Nanobody variants against an ArsR family regulator

The site on this ArsR family DNA-binding transcriptional regulator from Microlunatus soli posed a problem of mixed chemistry. Acidic and basic side chains lay among hydrophobic ones, so a binder had to cover nonpolar surface without burying charges that lacked a partner. Every structure and outcome here was predicted by computer, and none was measured.

Target sequence: MTPAVADESASLARLARALSDPVRLRMLVALSESPAYPSDLADALKVSPSNMLDHLRHLRECGLVESVPGGVGSFVRLADLHLVTAVEELRNSAAFAVTTRNARSGDRPAGIADESVILAGSCG

Starting nanobody (VHH): QVQLQESGGGLVQAGGSLRLSCVASGRLTSDTAMVWFRQAPGKERKFVAAIGRSLILYAESVKGRFTISRDNAKNTVHLQMNSLKPEDTAVYYCHSYHQLTRDDYWGKGTQVTVSS

In silico complex, binder last:
């Protein structure tokens, strides 16, 4: 495997780990539609202010979000336009997969872990 | 350049309704997210409702009472506000954001006052 291919795989894995947290995923979905103030994002997603700040720090360290001036304060937005499109396409793909699975069966896949234990991960 | 103008604010009794409008001078497309914010005296500007390319979001405090909609042919977004409460008293601002160019614009705001 060439170094360029290995670097891309590591970068994609870091992105996937950031996306695997349910709160961070909801944050990225909301931010793919519009920038937001951190406090408004916390309110809309029903997470504590400190929890929101921790998630934003994680996403910022991964280079997935950035702060920009927005009126009287600073908005948080997705750092890259490709990420906006990628999040939208992931949403479309997920909706298709759920619709297809429901049409064929109502059963959940075996081996789904408790969501409360899936919190580990860092970019870097 | 896009200019946004809000209208429809005013004084209303608690339990009443108002419909806010925001007219844009430029063309609104499906790639344009339109957001209503509000700012009460002495408080931070806060999110109320957004309508984007594929998603509509509401602040928890207004869910079920407010409805955002838009008419791209008329370059207008609306906020239907029902079951109004005194805590809804604020200046309401319209904000536009283009998802691809990242241009954003703010309106000048319209006052909503809900008396008890």
């Amino acid at each position: 495997m060439t170094p360029a291919v290995a670097d891309e795989s590591a970068s994609l894995a870091r992105l996937a780990r950031a996306l695997s947290d349910p709160v961070r995923l909801r944050m990225l979905v909301a931010l793919s539609e519009s920038p937001a103030y951190p406090s408004d994002l916390a309110d809309a997603l029903k997470v504590s202010p400190s929890n929101m700040l921790d998630h934003l720090r994680h996403l910022r360290e991964c280079g997935l979000v950035e702060s920009v001036p927005g009126g009287v304060g600073s908005f948080v937005r997705l750092a890259d336009l490709h990420l906006v499109t990628a999040v939208e396409e992931l949403r479309n793909s997920a909706a298709f997969a759920v619709t297809t699975r429901n049409a064929r069966s109502g059963d959940r896949p075996a081996g789904i872990a408790d969501e409360s234990v899936i919190l580990a991960g860092s970019c870097g | 350049q896009v200019q946004l103008q809000e209208s429809g604010g005013g004084l209303v009794q608690a339990g009443g309704s108002l419909r806010l409008s925001c007219v844009a001078s430029g063309r609104l497309t499906s790639d344009t997210a339109m957001v209503w914010f509000r700012q009460a005296p002495g408080k931070e500007r806060k999110f109320v409702a957004a309508i984007g390319r594929s998603l509509i979001l509401y602040a928890e405090s207004v869910k079920g009472r407010f409805t955002i909609s838009r008419d791209n042919a008329k370059n207008t977004v609306h906020l239907q506000m029902n079951s109004l409460k005194p805590e809804d008293t604020a200046v309401y601002y319209c904000h536009s954001y283009h998802q691809l160019t990242r241009d954003d614009y703010w309106g000048k705001g319209t006052q909503v006052t809900v008396s008890s």

Numbering ran sequentially along each chain, not by an antibody scheme. Each mutant was made from the incumbent, the best design so far, and replaced it only by scoring above it. All changes were in the binder.

The first mutant carried A33N in CDR1, where the alanine only grazed target E33 and S34. It scored far below the starting design. No reliable complex was predicted, perhaps because a larger, polar side chain did not fit so close to the target.

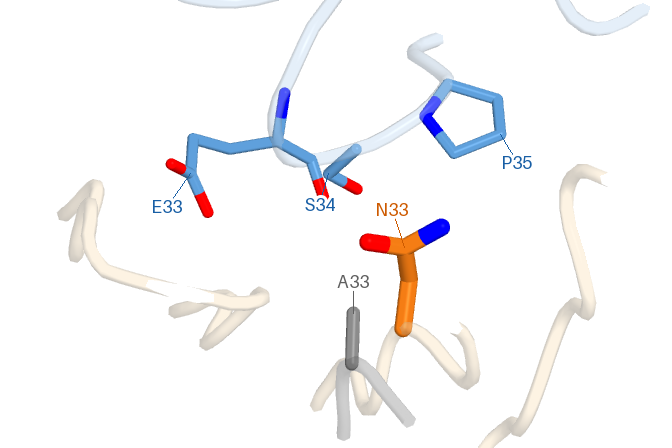
A33N beside target E33, S34 and P35, with the old side chain gray, the new one orange and target residues blue. Dashes in these pictures mark polar contacts in a single prediction; the description keeps to bonds found in a majority of the models.

M34V and S54T came together. M34 in CDR1 had no consistent target contact, while S54 in CDR2 hydrogen-bonded to target E33 and R91. The mutant scored above the incumbent, and both changes were kept. T54 preserved those bonds and V34 stayed out of contact, while binder R53 gained a salt bridge to target E88, despite nearing target R91, and Q99 packed on target V84. The β-branched residues may have steadied the loops, but their contributions could not be separated.

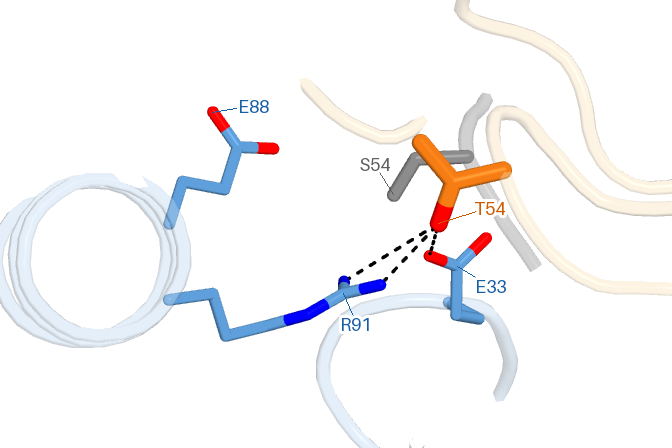
S54T with target E33, E88 and R91.

T54S restored the serine at the contact with target E33 and R91, and was paired with R102G in CDR3. R102 had formed a salt bridge with target E66, packed on R77 and L81, and hydrogen-bonded to the backbone of L78 and A79. The pair scored far below the incumbent and gave no dependable pose. Losing the arginine's network was a plausible cause, though neither change was tested alone.

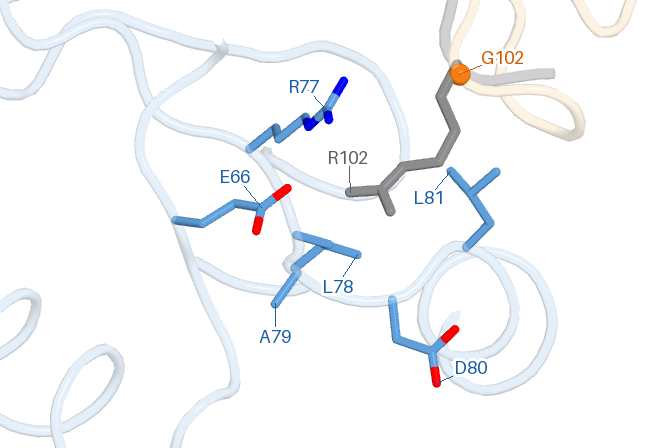
R102G with target E66, R77, L78 and L81.

L55E and Y58P both altered CDR2, where L55 rested on target V29 and E33 and Y58 made no lasting contact. This mutant scored far below the incumbent, and its placement was uncertain. A carboxylate beside target E33 could have been repelled, the proline could have distorted the backbone, or both.

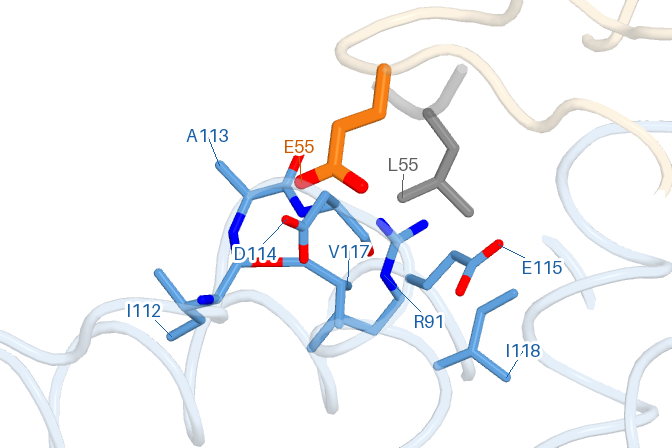
L55E overlaid on the earlier design's pose, with target R91, D114, E115 and I118.

L55F alone put an aromatic ring in place of the leucine that touched target V29 and E33. It scored far below the incumbent. No convincing pose emerged, suggesting that size and shape mattered here in addition to hydrophobicity.

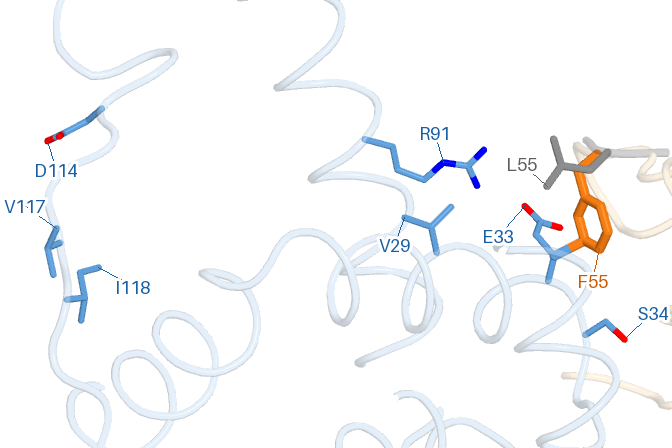
L55F with target V29, E33 and I118.

Q99D changed a CDR3 glutamine that packed on target V84 and hydrogen-bonded to target E88 and the S32 backbone. The score fell far below the incumbent's, with no trustworthy complex. Aspartate is shorter and cannot donate such bonds, and its charge probably opposed target E88.

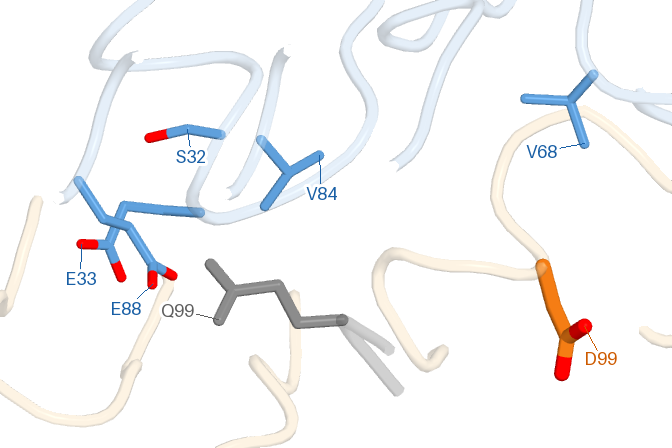
Q99D overlaid on the earlier design's pose, with target S32, V84 and E88.

R102Y replaced the arginine that linked target E66 with the backbone of L78 and A79. The mutant scored far below the incumbent and could not be placed with confidence. Tyrosine presumably could not supply the charge or the several hydrogen-bond donors of a guanidinium group.

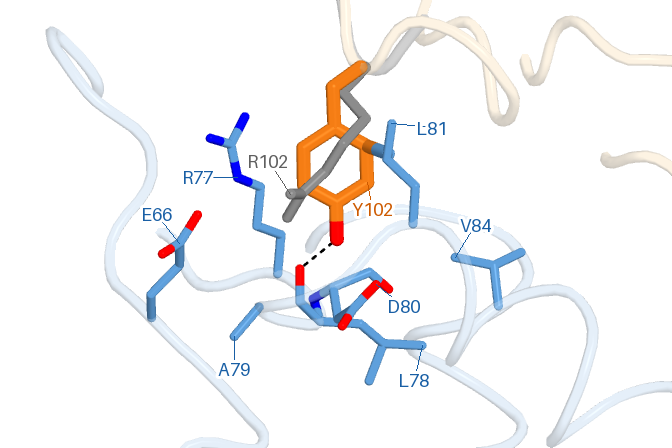
R102Y with target E66, R77, L78 and A79.

H95L changed a CDR3 histidine lying against target F75. It scored below the incumbent. Leucine still packed on F75; elsewhere, binder L57 gained contact with target A44, and R53 lost its packing on target E88. The flat histidine ring may have suited its aromatic neighbour better, but the contacts gave no clear explanation.

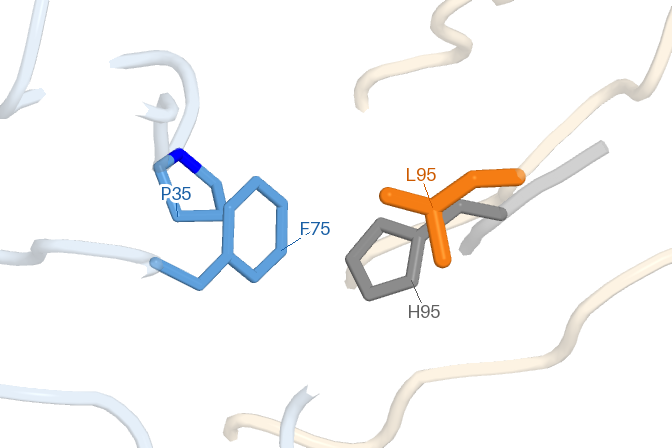
H95L with target P35 and F75.

R102W placed an indole where arginine had paired with target E66 and lain along R77 and L81. This scored far below the incumbent. Tryptophan packed on target R77, A79, D80 and L81, but the salt bridge and backbone hydrogen bonds disappeared, as did the contact of Q99 with target V84. Broader packing apparently did not repay the lost polar bonds.

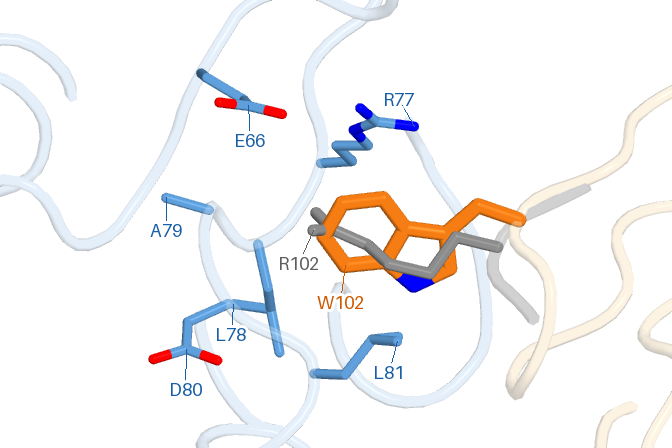
R102W with target E66, R77, A79, D80 and L81.

L100F enlarged a CDR3 leucine that only brushed target L81. The mutant scored above the incumbent and took its place. F100 packed on target V84, so the ring likely reached a hydrophobic patch on that helix which leucine had left underused.

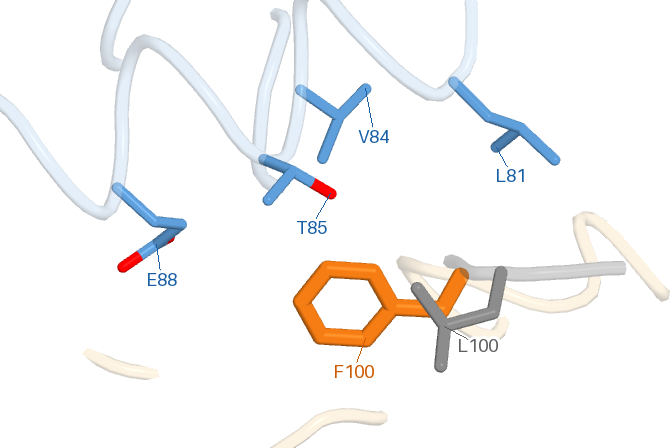
L100F with target L81, V84, T85 and E88.

T54E was combined with Y58V. T54 had hydrogen-bonded to target E33 and R91, while Y58 made marginal contact with target A44. Together they scored below the incumbent. E54 kept the backbone bond to E33 and packed on R91, but lost the side-chain hydrogen bonds, and V58 had no stable contact. Packing on target S32, S34 and A44 was also lost elsewhere. The missing threonine hydroxyl may have mattered, although Y58V could have contributed.

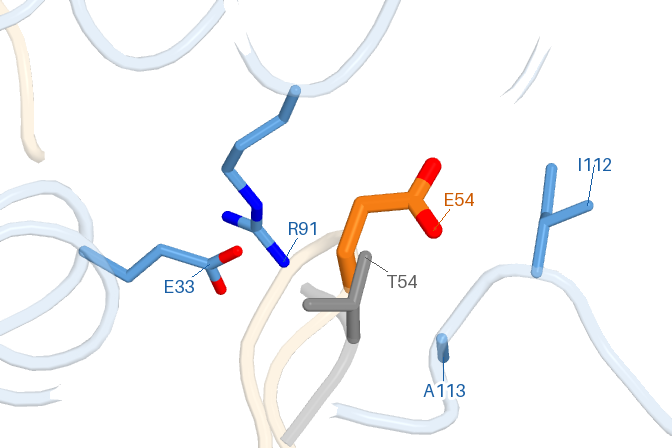
T54E with target E33, R91, I112 and A113.

G52Y and Y97H changed a CDR2 glycine at the edge of target E33 and a CDR3 tyrosine resting on target S34 and P35. The result was a score far below the incumbent's and no reliable pose. Crowding at position 52 and reduced packing at position 97 were both possible causes.

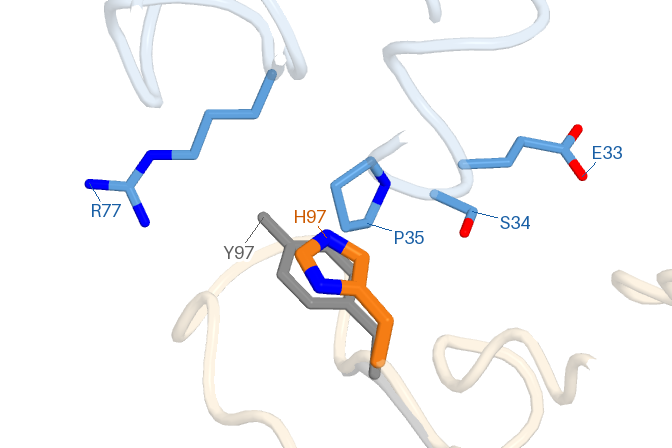
Y97H overlaid on the earlier design's pose, with target E33, S34 and P35.

Q99R replaced the glutamine that now packed on target S32, E33 and V84 and hydrogen-bonded to E88 and the S32 backbone. It scored above the incumbent and was carried forward. R99 kept the V84 contact and formed a salt bridge with E88. That charge pair seemed to outweigh its lost contacts with S32 and E33, and that of Y97 with target S34, consistent with the poor showing of aspartate here.

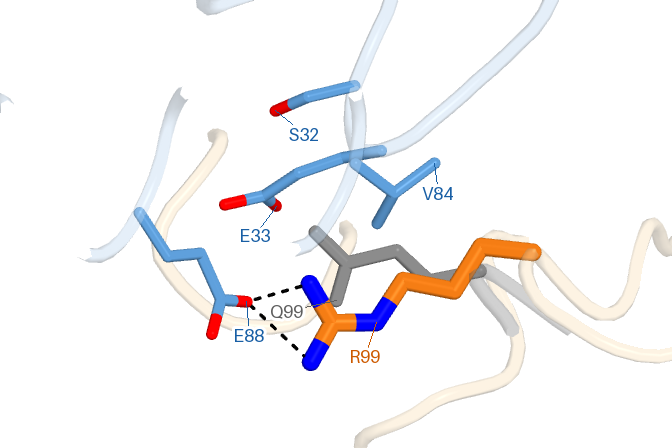
Q99R with target S32, E33, V84 and E88.

R102I substituted a branched hydrocarbon for the arginine contacting target E66, R77, L78 and L81. The mutant scored far below the incumbent. Isoleucine touched only R77. Binder Y97 and F100 picked up target F75 and L81 respectively, but framework F37 lost target Y37 and F75. Removing the polar anchor probably shifted the wider interface.

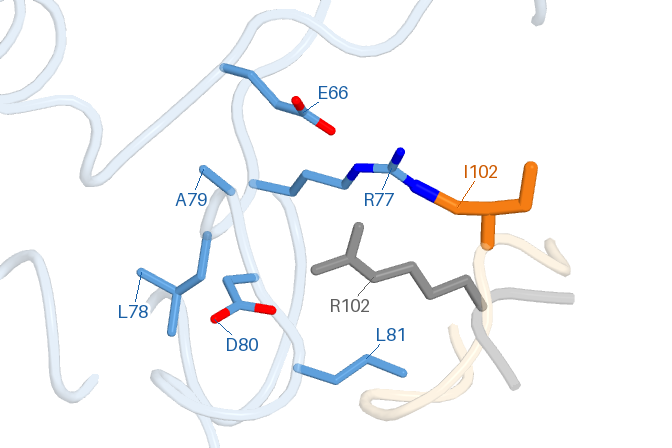
R102I with target E66, R77, L78 and L81.

L57F changed a CDR2 leucine that packed on target A44. Scoring above the incumbent, it became the new one. F57 contacted target A30, A44 and E115, while nearby L55 traded target A30 for V29, E115 and I118. The ring appeared to fill the space between target helices more fully and reseat its neighbour.

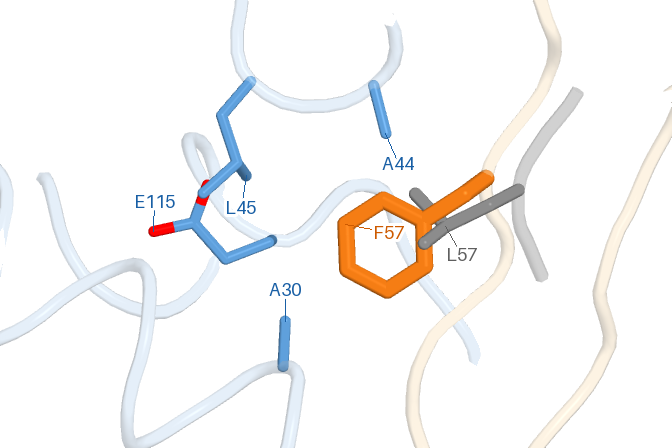
L57F with target A30, A44, L45 and E115.

Y58I and R102E altered the tyrosine that skimmed target A44 and the arginine that paired with target E66 close to the like-charged R77. This combination scored far below the incumbent. I58 made no persistent contact. E102 formed a salt bridge with target R77 and still packed on L81, but lost E66 and the L78 backbone bond. Elsewhere, R99 gained a bond to target S32, while F37, T54 and L55 each lost a contact. Pairing with R77 seemed a poor substitute, though the effect of Y58I was not isolated.

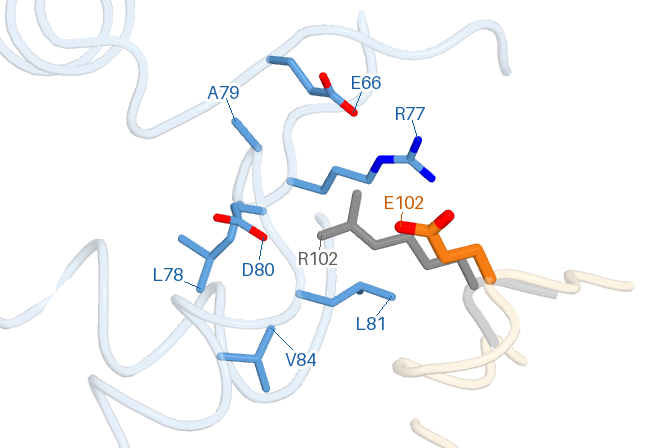
R102E with target E66, R77, L78 and L81.

L55F was tried again, now beside F57, with the leucine packing on target V29, E33, E115 and I118. It scored below the incumbent. This time there was a pose, in which F55 packed only on target A30 and E33. New contacts appeared, including F57 on target L45, but T54 lost its backbone bond to target A113 and I56 left target I112. The ring likely displaced that segment of the target.

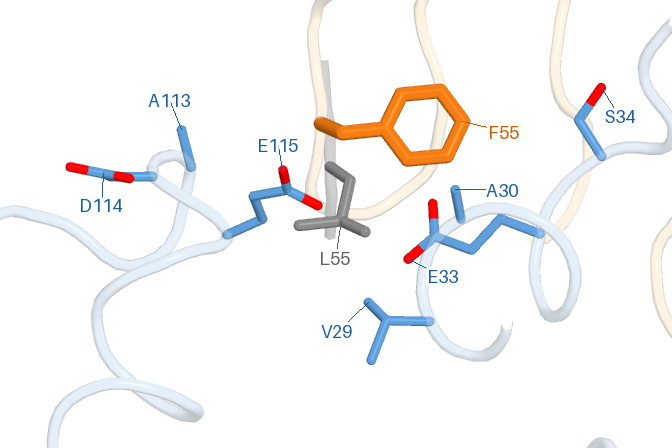
L55F with target V29, A30, E33 and E115.

A33Y and T54Y replaced the alanine against target S34 and the threonine bonded to target E33, R91 and A113. The double mutant scored far below the incumbent. Y33 packed on target E33 and S34, while Y54 packed on E33, E88 and R91 and hydrogen-bonded to E88. Of the threonine's bonds, only the backbone bond to E33 survived, and binder F37 lost target Y37 and F75. The combined bulk may have levered the binder out of position.

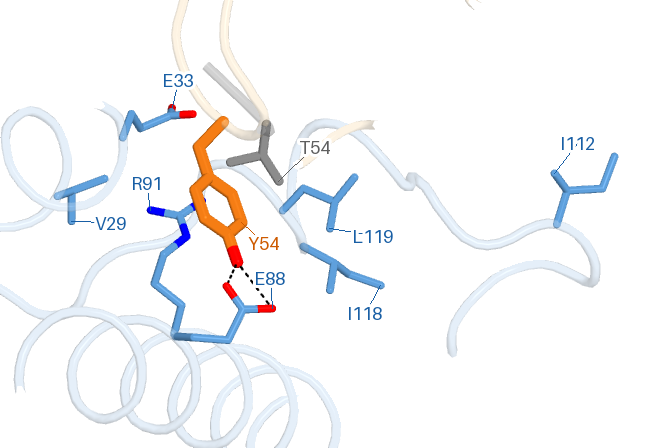
T54Y with target E33, E88 and R91.

The best design overall was the L57F mutant, which carried M34V, S54T, L57F, Q99R and L100F. It scored far above the start, and its interface was predicted with confidence.

Final sequence: QVQLQESGGGLVQAGGSLRLSCVASGRLTSDTAVVWFRQAPGKERKFVAAIGRTLIFYAESVKGRFTISRDNAKNTVHLQMNSLKPEDTAVYYCHSYHRFTRDDYWGKGTQVTVSS

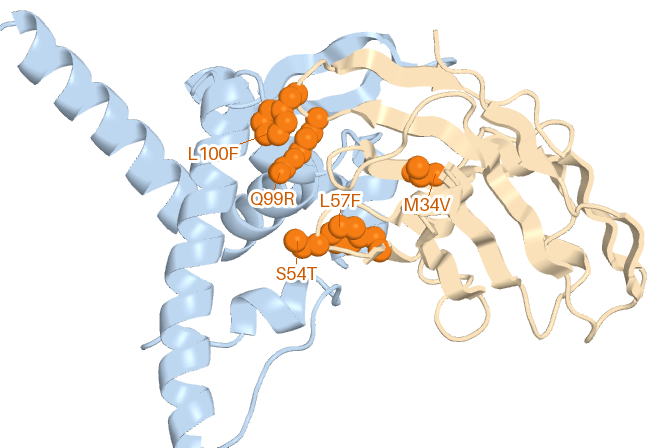
The final complex, with the target pale blue, the binder pale orange and side chains that differ from the start as orange spheres.

In CDR3, the predictions favored arginine at 102, bonding to target E66 and the L78 backbone, and arginine at 99, pairing with target E88. Rings supplied the surrounding packing: F100 on target V84, Y97 on target P35, and H95, with framework F37 and W106, on target F75. In CDR2, they favored a small hydroxyl-bearing residue at 54 for target E33 and R91, leucine at 55, and phenylalanine at 57 against target A30 and A44. Framework F47 and E60 met target D40 and K46 respectively, but were never varied. The predictions disfavored every tested replacement of R102, aspartate at 99, phenylalanine at 55, leucine at 95 and enlargement of A33. Bulk at 52 or 54 and acids at 54 or 55 also looked best avoided, although that evidence came only from paired changes.